Nanobody variants against Histophilus somni stringent starvation protein A homolog

The target is the GST C-terminal domain of the stringent starvation protein A homolog from Histophilus somni: YPVSRGKSRLLMLRIEQDWYPVLEKAEKGSESERAIALKQLKEEILAIAPVFSQSLYFMSEEFRLVDCYIAPLLWRMQQLGVVFTGTGSKAIKSYMERVFQRDSFLQSVGEMTPKNLMEDK

The starting nanobody, numbered sequentially along its chain, is: QVQLVETGGGLVQPGGSLRLSCAASGFPVRNFIMGWARQVPGKGLEWVSRILPFGGTKYQDSVKGRFTISRDNAKSTVYLQMNSLKPEDTAVYYCAKLSMVGRGIEVLWGQGTQVTVSS

Here is the predicted structure of the unmutated complex.
């Protein structure tokens, strides 16, 4: 079922312009810079936690382009050791479980077969 | 620095069991999706199982109920318990670490361990 195109575009813009730069600071920064950046991201994402519980996917019962923006950000935060806790955290964790288990998501965002294994005969 | 080392492969009779171990070093195993894939003779590489940082698991249909993936974060080790083994399970089994880099997935593979199921 359709999600408003205007709302999806605004959110993708926010993710790209506001959240991804902060994530990059966390990945490239010192331990203290990372802690500050991840705290900011976690708080901002928890502030919209109800969005993650409204549908099977972000703002939709179907996997959409906006999921390709938010899901890799959540994955990269998890790689840095972020644990969502408190009110709303279950909705975010459930979303991550649904998306990260999808074969179509894993294939849509990257190569699953290593080149060196394909070269072994 | 970042490394995966598989052990526990070998020769086993049909119906038997093996436990594969994947010792990880150079990164916090708890933070990453870890998995097992296998290369069956004459076929390409296929995913067998994956485990998420918070414990969610996924299995290929042909191994469900027979194989169990698990993780010991304190030992930085991922396991694959393989029960009720069949000849079609014969393969080289690879441990994998899945990382999101940018918006793409990169996979780090171990060296592989041979599992042979034969009479």
């Amino acid at each position: 079922y359709p999600v408003s195109r205007g709302k999806s575009r605004l959110l993708m813009l926010r993710i790209e312009q506001d959240w991804y730069p902060v994530l990059e600071k966390a990945e490239k920064g010192s331990e203290s810079e990372r802690a500050i950046a991840l705290k900011q991201l976690k708080e901002e994402i928890l502030a919209i936690a109800p969005v993650f519980s409204q549908s099977l996917y972000f703002m939709s019962e179907e996997f959409r382009l906006v999921d390709c923006y938010i899901a890799p950000l959540l994955w990269r935060m998890q790689q840095l050791g972020v644990v969502f806790t408190g009110t709303g955290s279950k909705a975010i964790k459930s979303y991550m479980e649904r998306v990260f288990q999808r074969d179509s998501f894993l294939q849509s965002v990257g190569e699953m077969t290593p080149k060196n294994l394909m070269e072994d005969k | 620095q970042v490394q995966l080392v598989e052990t526990g492969g070998g020769l086993v009779q049909p119906g038997g069991s093996l436990r594969l171990s994947c010792a990880a070093s150079g990164f916090p195993v708890r933070n990453f999706i870890m998995g097992w894939a296998r290369q069956v003779p004459g076929k390409g590489l296929e995913w067998v199982s994956r485990i998420l940082p918070f414990g969610g698991t996924k299995y290929q249909d042909s191994v469900k109920g027979r194989f169990t993936i698990s993780r010991d974060n304190a030992k930085s080790t991922v396991y694959l318990q393989m029960n009720s083994l069949k000849p079609e399970d014969t393969a080289v089994y690879y441990c994998a670490k899945l990382s999101m880099v940018g918006r793409g997935i990169e996979v780090l593979w171990g060296q592989g361990t041979q599992v042979t199921v034969s009479s």

All structures and binding effects described here are computed predictions, and none has been measured.

1. Computed for I33E+L98F: much weaker binding than the starting nanobody, which serves as the baseline. Binder residues I33 in CDR1 and L98 in CDR3 both rest against target W75, and the variant cannot be placed reliably on the target. A charge beside that ring, extra bulk, or both may be responsible.

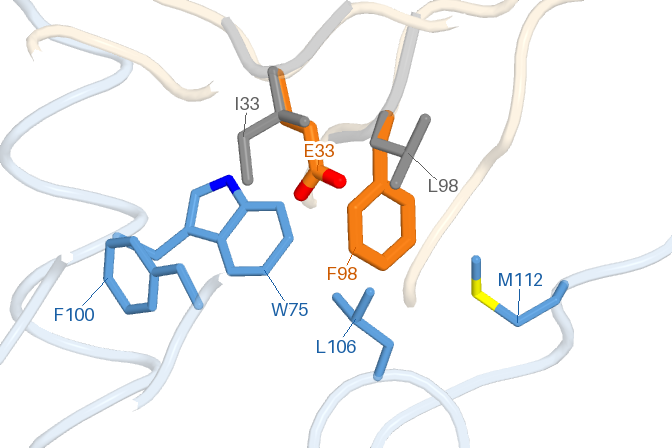
I33E+L98F is laid onto the baseline pose near target W75 and F100, with old side chains gray, new ones orange and target residues blue. These views use one predicted model apiece and draw its polar contacts as dashes; the discussion ignores those that don't recur across predictions.

2. F32I+V107W is likely, relative to the baseline, to be very detrimental to binding. In the baseline, F32 in CDR1 lies against target Q79, while V107 in CDR3 only grazes target M112. No dependable pose emerges, so lost aromatic packing and crowding by tryptophan are both only possibilities.

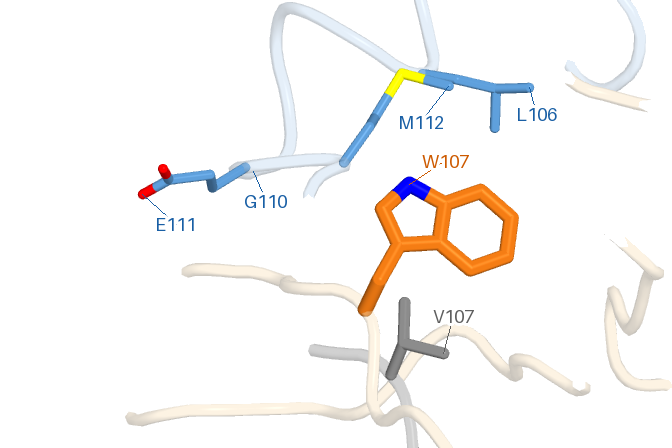
V107W is shown with target L106, G110, E111 and M112.

3. Applied to this binder, L52T+F54L is predicted to benefit binding. In CDR2, T52 gives up leucine's contact with target F100 but stays against E97 and Q101, and hydrogen-bonds to E97. Binder L54 keeps target E97 and exchanges Q78 and M96 for K93. A hydroxyl plausibly suits these polar neighbors, though neither substitution is tested alone. This design becomes the baseline.

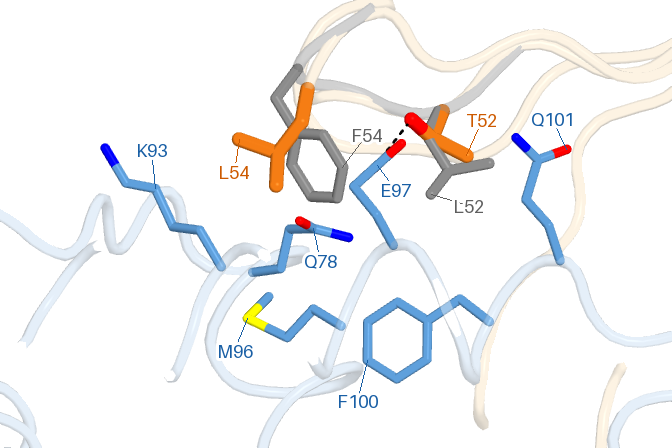
L52T+F54L is shown with target Q78, K93, M96, E97, F100 and Q101.

4. For G56Y+S99R, the computed result is much weaker binding. The backbone of G56 in CDR2 hydrogen-bonds to target E97 and Q101, and S99 in CDR3 lightly touches target W75 and Q79. The variant has no reliable placement, perhaps because large side chains replace small ones so near the target.

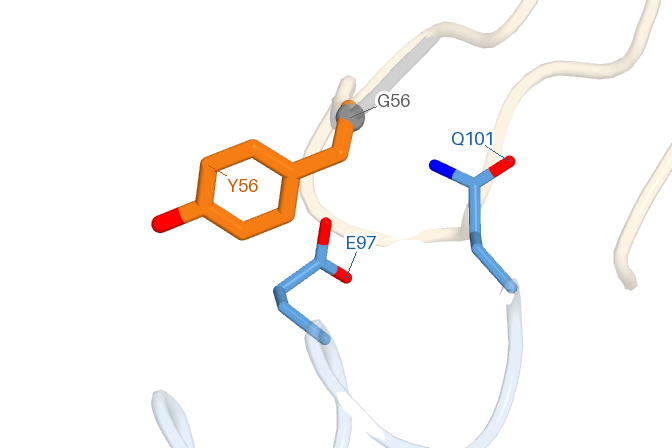
G56Y is laid onto the baseline pose beside target E97 and Q101.

5. Relative to the baseline, G56E+L98N is expected to impair binding. Binder E56 touches target Q101 but loses glycine's backbone hydrogen bonds, while binder N98 bonds to the backbone of target G110. The nanobody shifts, breaking its R50 salt bridge to target D103 and its T52 hydrogen bond to target E97. The new contacts apparently do not repay these losses.

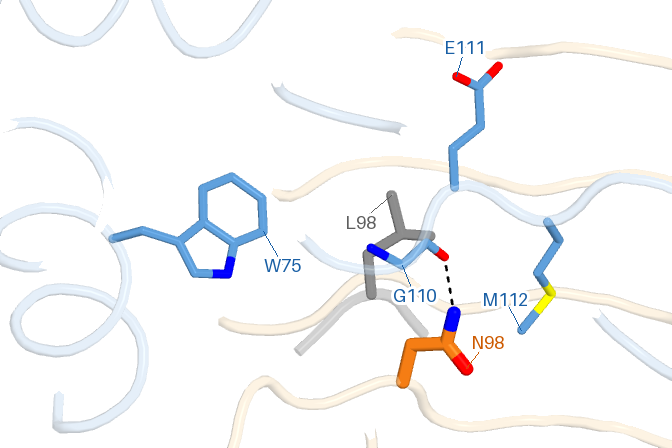
L98N is shown with target W75, G110, E111 and M112.

6. In this binder, F32T+M100I is predicted to harm binding severely. M100 in CDR3 nestles against target P72, W75 and R76, and its backbone bonds to target Q79, which binder F32 also touches. No trustworthy pose results. Branched isoleucine may fit poorly where flexible methionine lies, but losing the F32 ring could also matter.

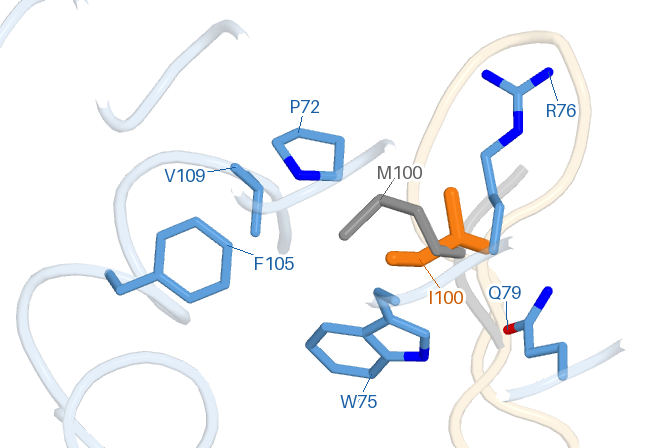
M100I is laid onto the baseline pose among target P72, W75, R76 and Q79.

7. Computed for T52N+R103K: weaker binding. Binder N52 still hydrogen-bonds to target E97 but loses threonine's packing against E97 and Q101. In CDR3, K103 preserves the salt bridge to target E16 and the contacts with Y20 and P72, adding Y69. Framework L45 leaves target L117. With so much retained, the contacts explain the decline only partly.

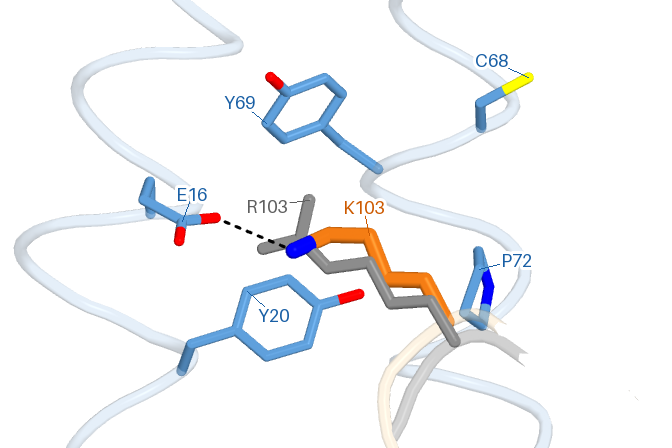
R103K is shown with target E16, Y20, Y69 and P72.

8. M100L+R103L is expected to be strongly detrimental compared with the baseline. Binder L100 reproduces methionine's contacts, but L103 has no lasting partner, abandoning target E16, Y20 and P72. The backbone hydrogen bond between binder I105 and target V109 also disappears. The contacts point toward position 103, although the pair does not isolate it.

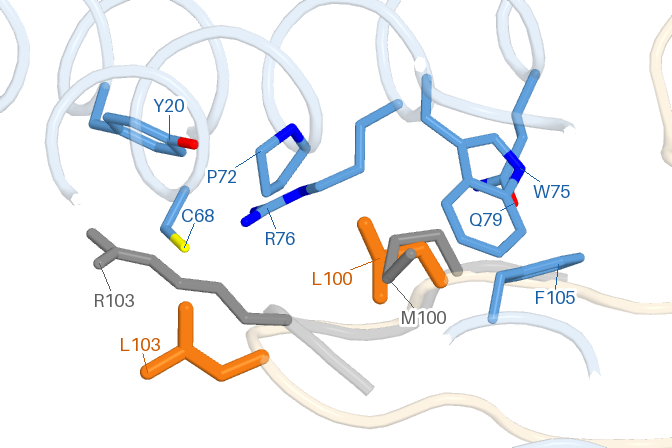
M100L+R103L is shown with target Y20, P72, W75 and R76.

9. Applied to the baseline, R50G+R103G is predicted to weaken binding greatly. Binder R50 in CDR2 pairs with target D103 and leans on L106, while binder R103 pairs with target E16. Glycines remove both side chains and may loosen the loops, which could explain why no credible pose is found.

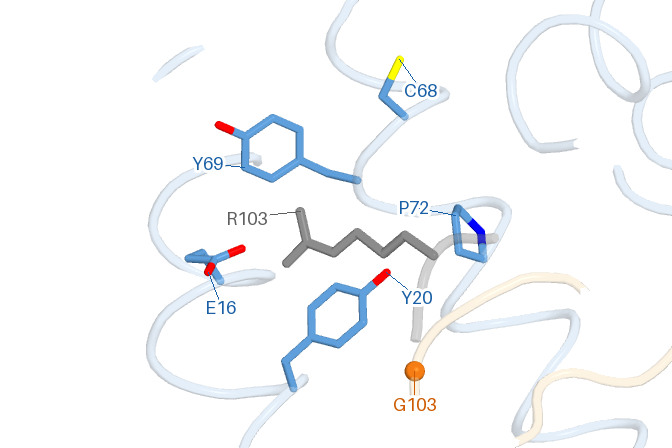
R103G is laid onto the baseline pose near target E16, Y20 and P72.

10. For L98T+M100R, computed binding is weaker. Binder T98 hydrogen-bonds to the backbone of target G110. Binder R100 loses methionine's packing against target P72 and W75 and brings its positive charge close to target R76. The nanobody moves, and its N31 parts from target Q79. Repulsion and lost nonpolar contact are plausible causes.

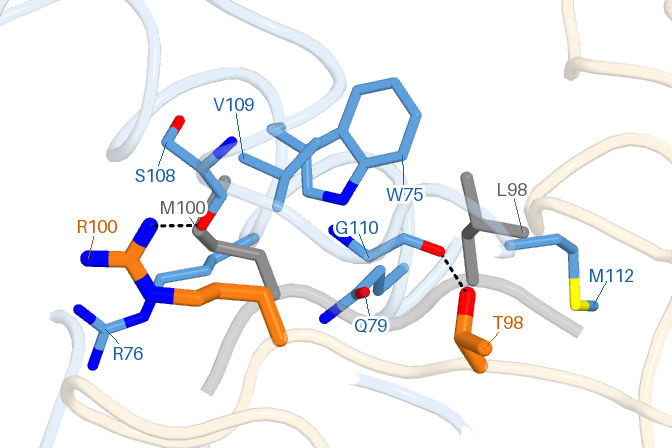
L98T+M100R is shown with target W75, R76, S108 and G110.

11. M100D+R103V is expected to leave binding far below the baseline. Aspartate puts a charge where binder M100 covers target P72 and W75, and valine cannot reproduce arginine's long reach to target E16 and Y20. These explanations rest on the old contacts, since the variant's pose is uncertain.

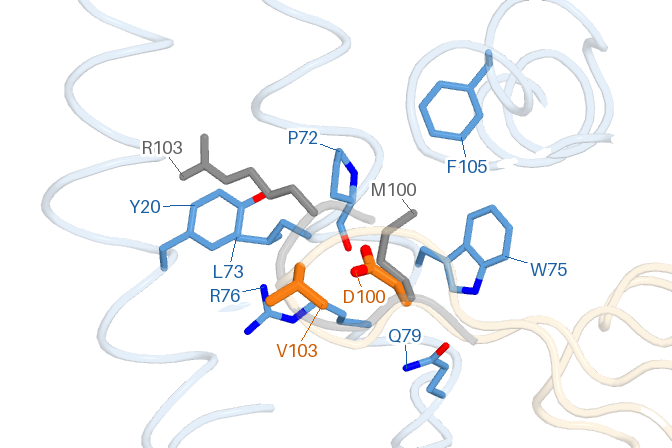
M100D+R103V is laid onto the baseline pose near target Y20, P72, W75 and R76.

12. In this nanobody, K58N+G102W is predicted to be detrimental to binding. In CDR2, N58 loses lysine's salt bridge to target D103 and its bond to the backbone of target Q101. In CDR3, W102 loses glycine's backbone bond to target R76. Neighboring binder R103 also releases target E16, Y20 and P72, suggesting that the disturbance spreads along the loop.

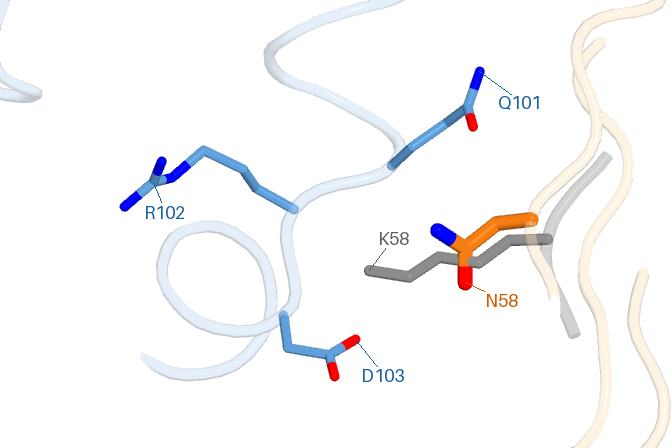
K58N is shown with target Q101, R102 and D103.

13. Computed for G56A+M100T: much weaker binding. The variant has no convincing pose. Even a methyl group might disturb the backbone bonds from binder G56 to target E97 and Q101, while threonine may be too short and polar to replace binder M100 against target P72 and W75.

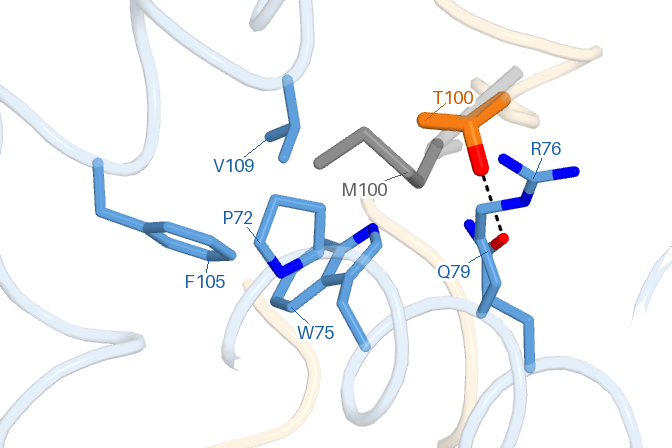
M100T is shown with target P72, W75, R76 and Q79.

14. Against the baseline, N31S+R103F is expected to damage binding badly. N31 in CDR1 touches target Q79 and hydrogen-bonds to its backbone, which the shorter serine may not reach. Binder F103 cannot form arginine's salt bridge to target E16. Without a reliable pose, it is unclear which change matters more.

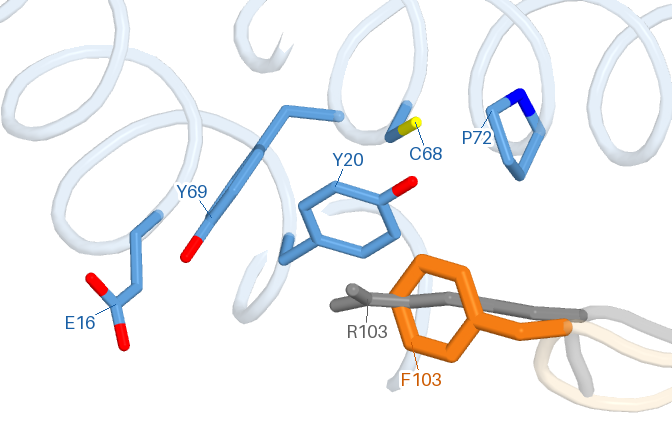
R103F is shown with target E16, Y20, Y69 and P72.

15. Applied to this binder, P53F+L54F is predicted to strengthen binding. In CDR2, F53 keeps proline's contact with target Q78 and adds W75 and F100. Restoring binder F54 adds target M96 to K93 and E97, while binder T52 loses its packing against E97. Broader nonpolar contact plausibly helps, though the credit cannot be divided. Both substitutions join the baseline.

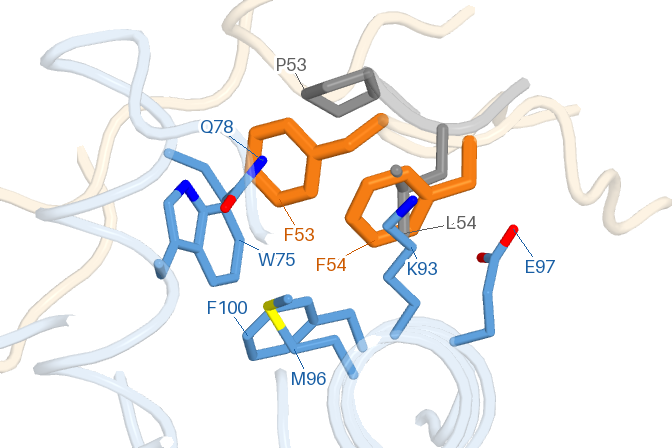
P53F+L54F is shown with target W75, Q78, K93, M96, E97 and F100.

16. For F32Y+R103F, computed binding is essentially unaltered. Binder Y32 still lies against target Q79, and F103 keeps target Y20 and P72 without the E16 salt bridge. Packing may therefore suffice at position 103. This casts suspicion on N31S in design 14, although the baselines differ. Neither substitution is carried forward.

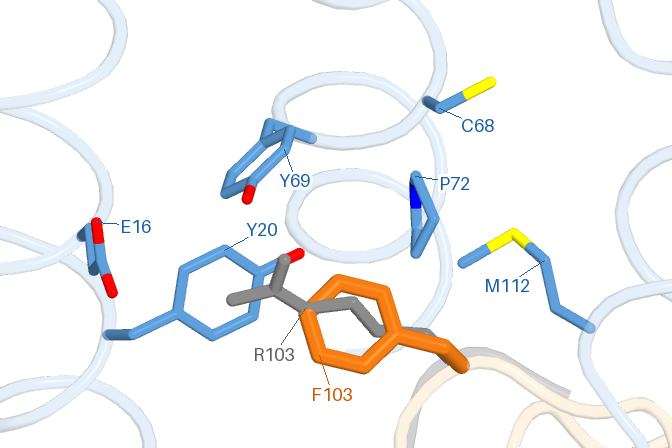
R103F is shown with target E16, Y20, P72 and M112.

17. Relative to the baseline, S99T+G104R is expected to benefit binding. In CDR3, T99 only brushes target Q79, whereas R104 packs against target V109, which glycine hardly reaches. Arginine's long aliphatic stem may provide useful contact, and either substitution could steady the loop. The pair is kept in the new baseline.

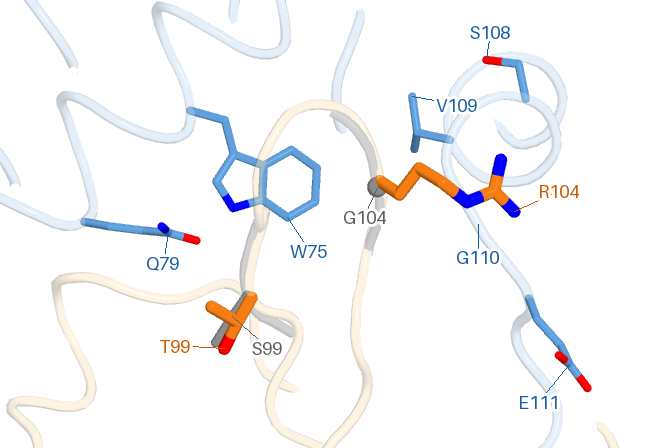
S99T+G104R is shown with target W75, Q79, S108 and V109.

18. In this binder, G56Y+M100F is predicted to reduce binding. Binder Y56 settles against target E97, and binder F100 keeps all of methionine's partners. The losses lie elsewhere: binder F54 drops its backbone bond to target E97, R103 leaves target P72, and L45 leaves target L117. Accommodating the rings may strain the surrounding interface.

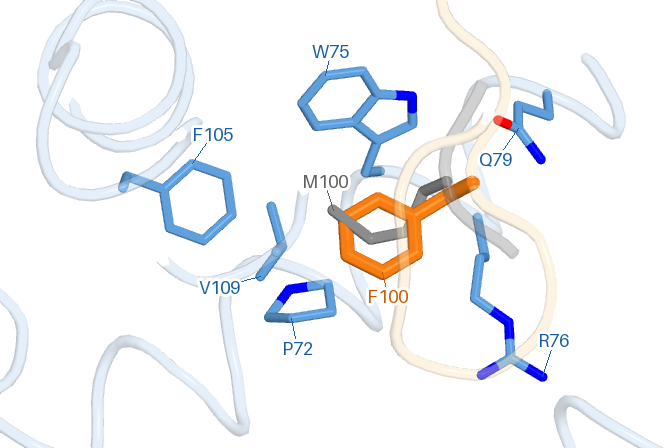
M100F is shown with target P72, W75, R76 and V109.

19. Computed for F53V+I105V: about the same binding. Binder V53 keeps target Q78 but loses W75 and F100. In CDR3, V105 loses target L106 but retains W75, V109 and the backbone bond to V109. The reduced packing does not explain the even result, which suggests that a ring at binder position 53 is dispensable. The baseline stands.

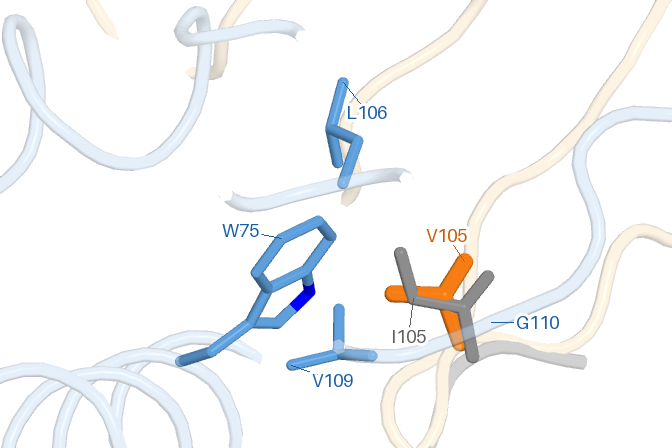
I105V is shown with target W75, L106, V109 and G110.

The best overall is design 17, which differs from the start by L52T+P53F+S99T+G104R. It has a confidently modelled interface and is predicted to bind far better than the starting nanobody: QVQLVETGGGLVQPGGSLRLSCAASGFPVRNFIMGWARQVPGKGLEWVSRITFFGGTKYQDSVKGRFTISRDNAKSTVYLQMNSLKPEDTAVYYCAKLTMVGRRIEVLWGQGTQVTVSS

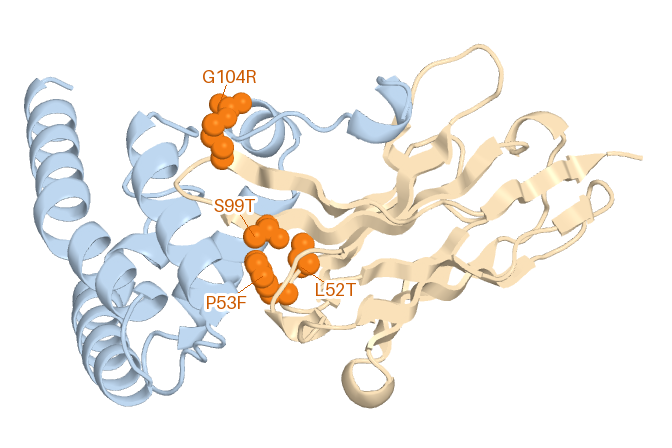
The final complex shows the target in pale blue and the binder in pale orange, with side chains that differ from the start as orange spheres.

The predictions favor a binder that surrounds target W75 with nonpolar side chains, here I33, F53, L98, M100 and I105. Valines are tolerated together at 53 and 105, but every design replacing M100 fares worse. In CDR2, the favored combination has a small hydrogen-bonding threonine at 52 facing target E97 and phenylalanine at 54 against target K93 and M96. In CDR3, it includes T99 with R104, and a side chain at 103 that reaches target Y20 and P72, as arginine and phenylalanine both do.

Around this core, the predictions favor keeping binder R50 and K58 positive beside target D103, N31 and an aromatic residue at 32 against target Q79, and the CDR3 backbone bonds to target R76, Q79 and V109. They disfavor replacing binder G56 or G102, placing charges at 33 or 100, making 98 polar, or reducing 103 to glycine or an aliphatic residue. Because every substitution is tested with a partner, each of these single-position preferences remains an inference.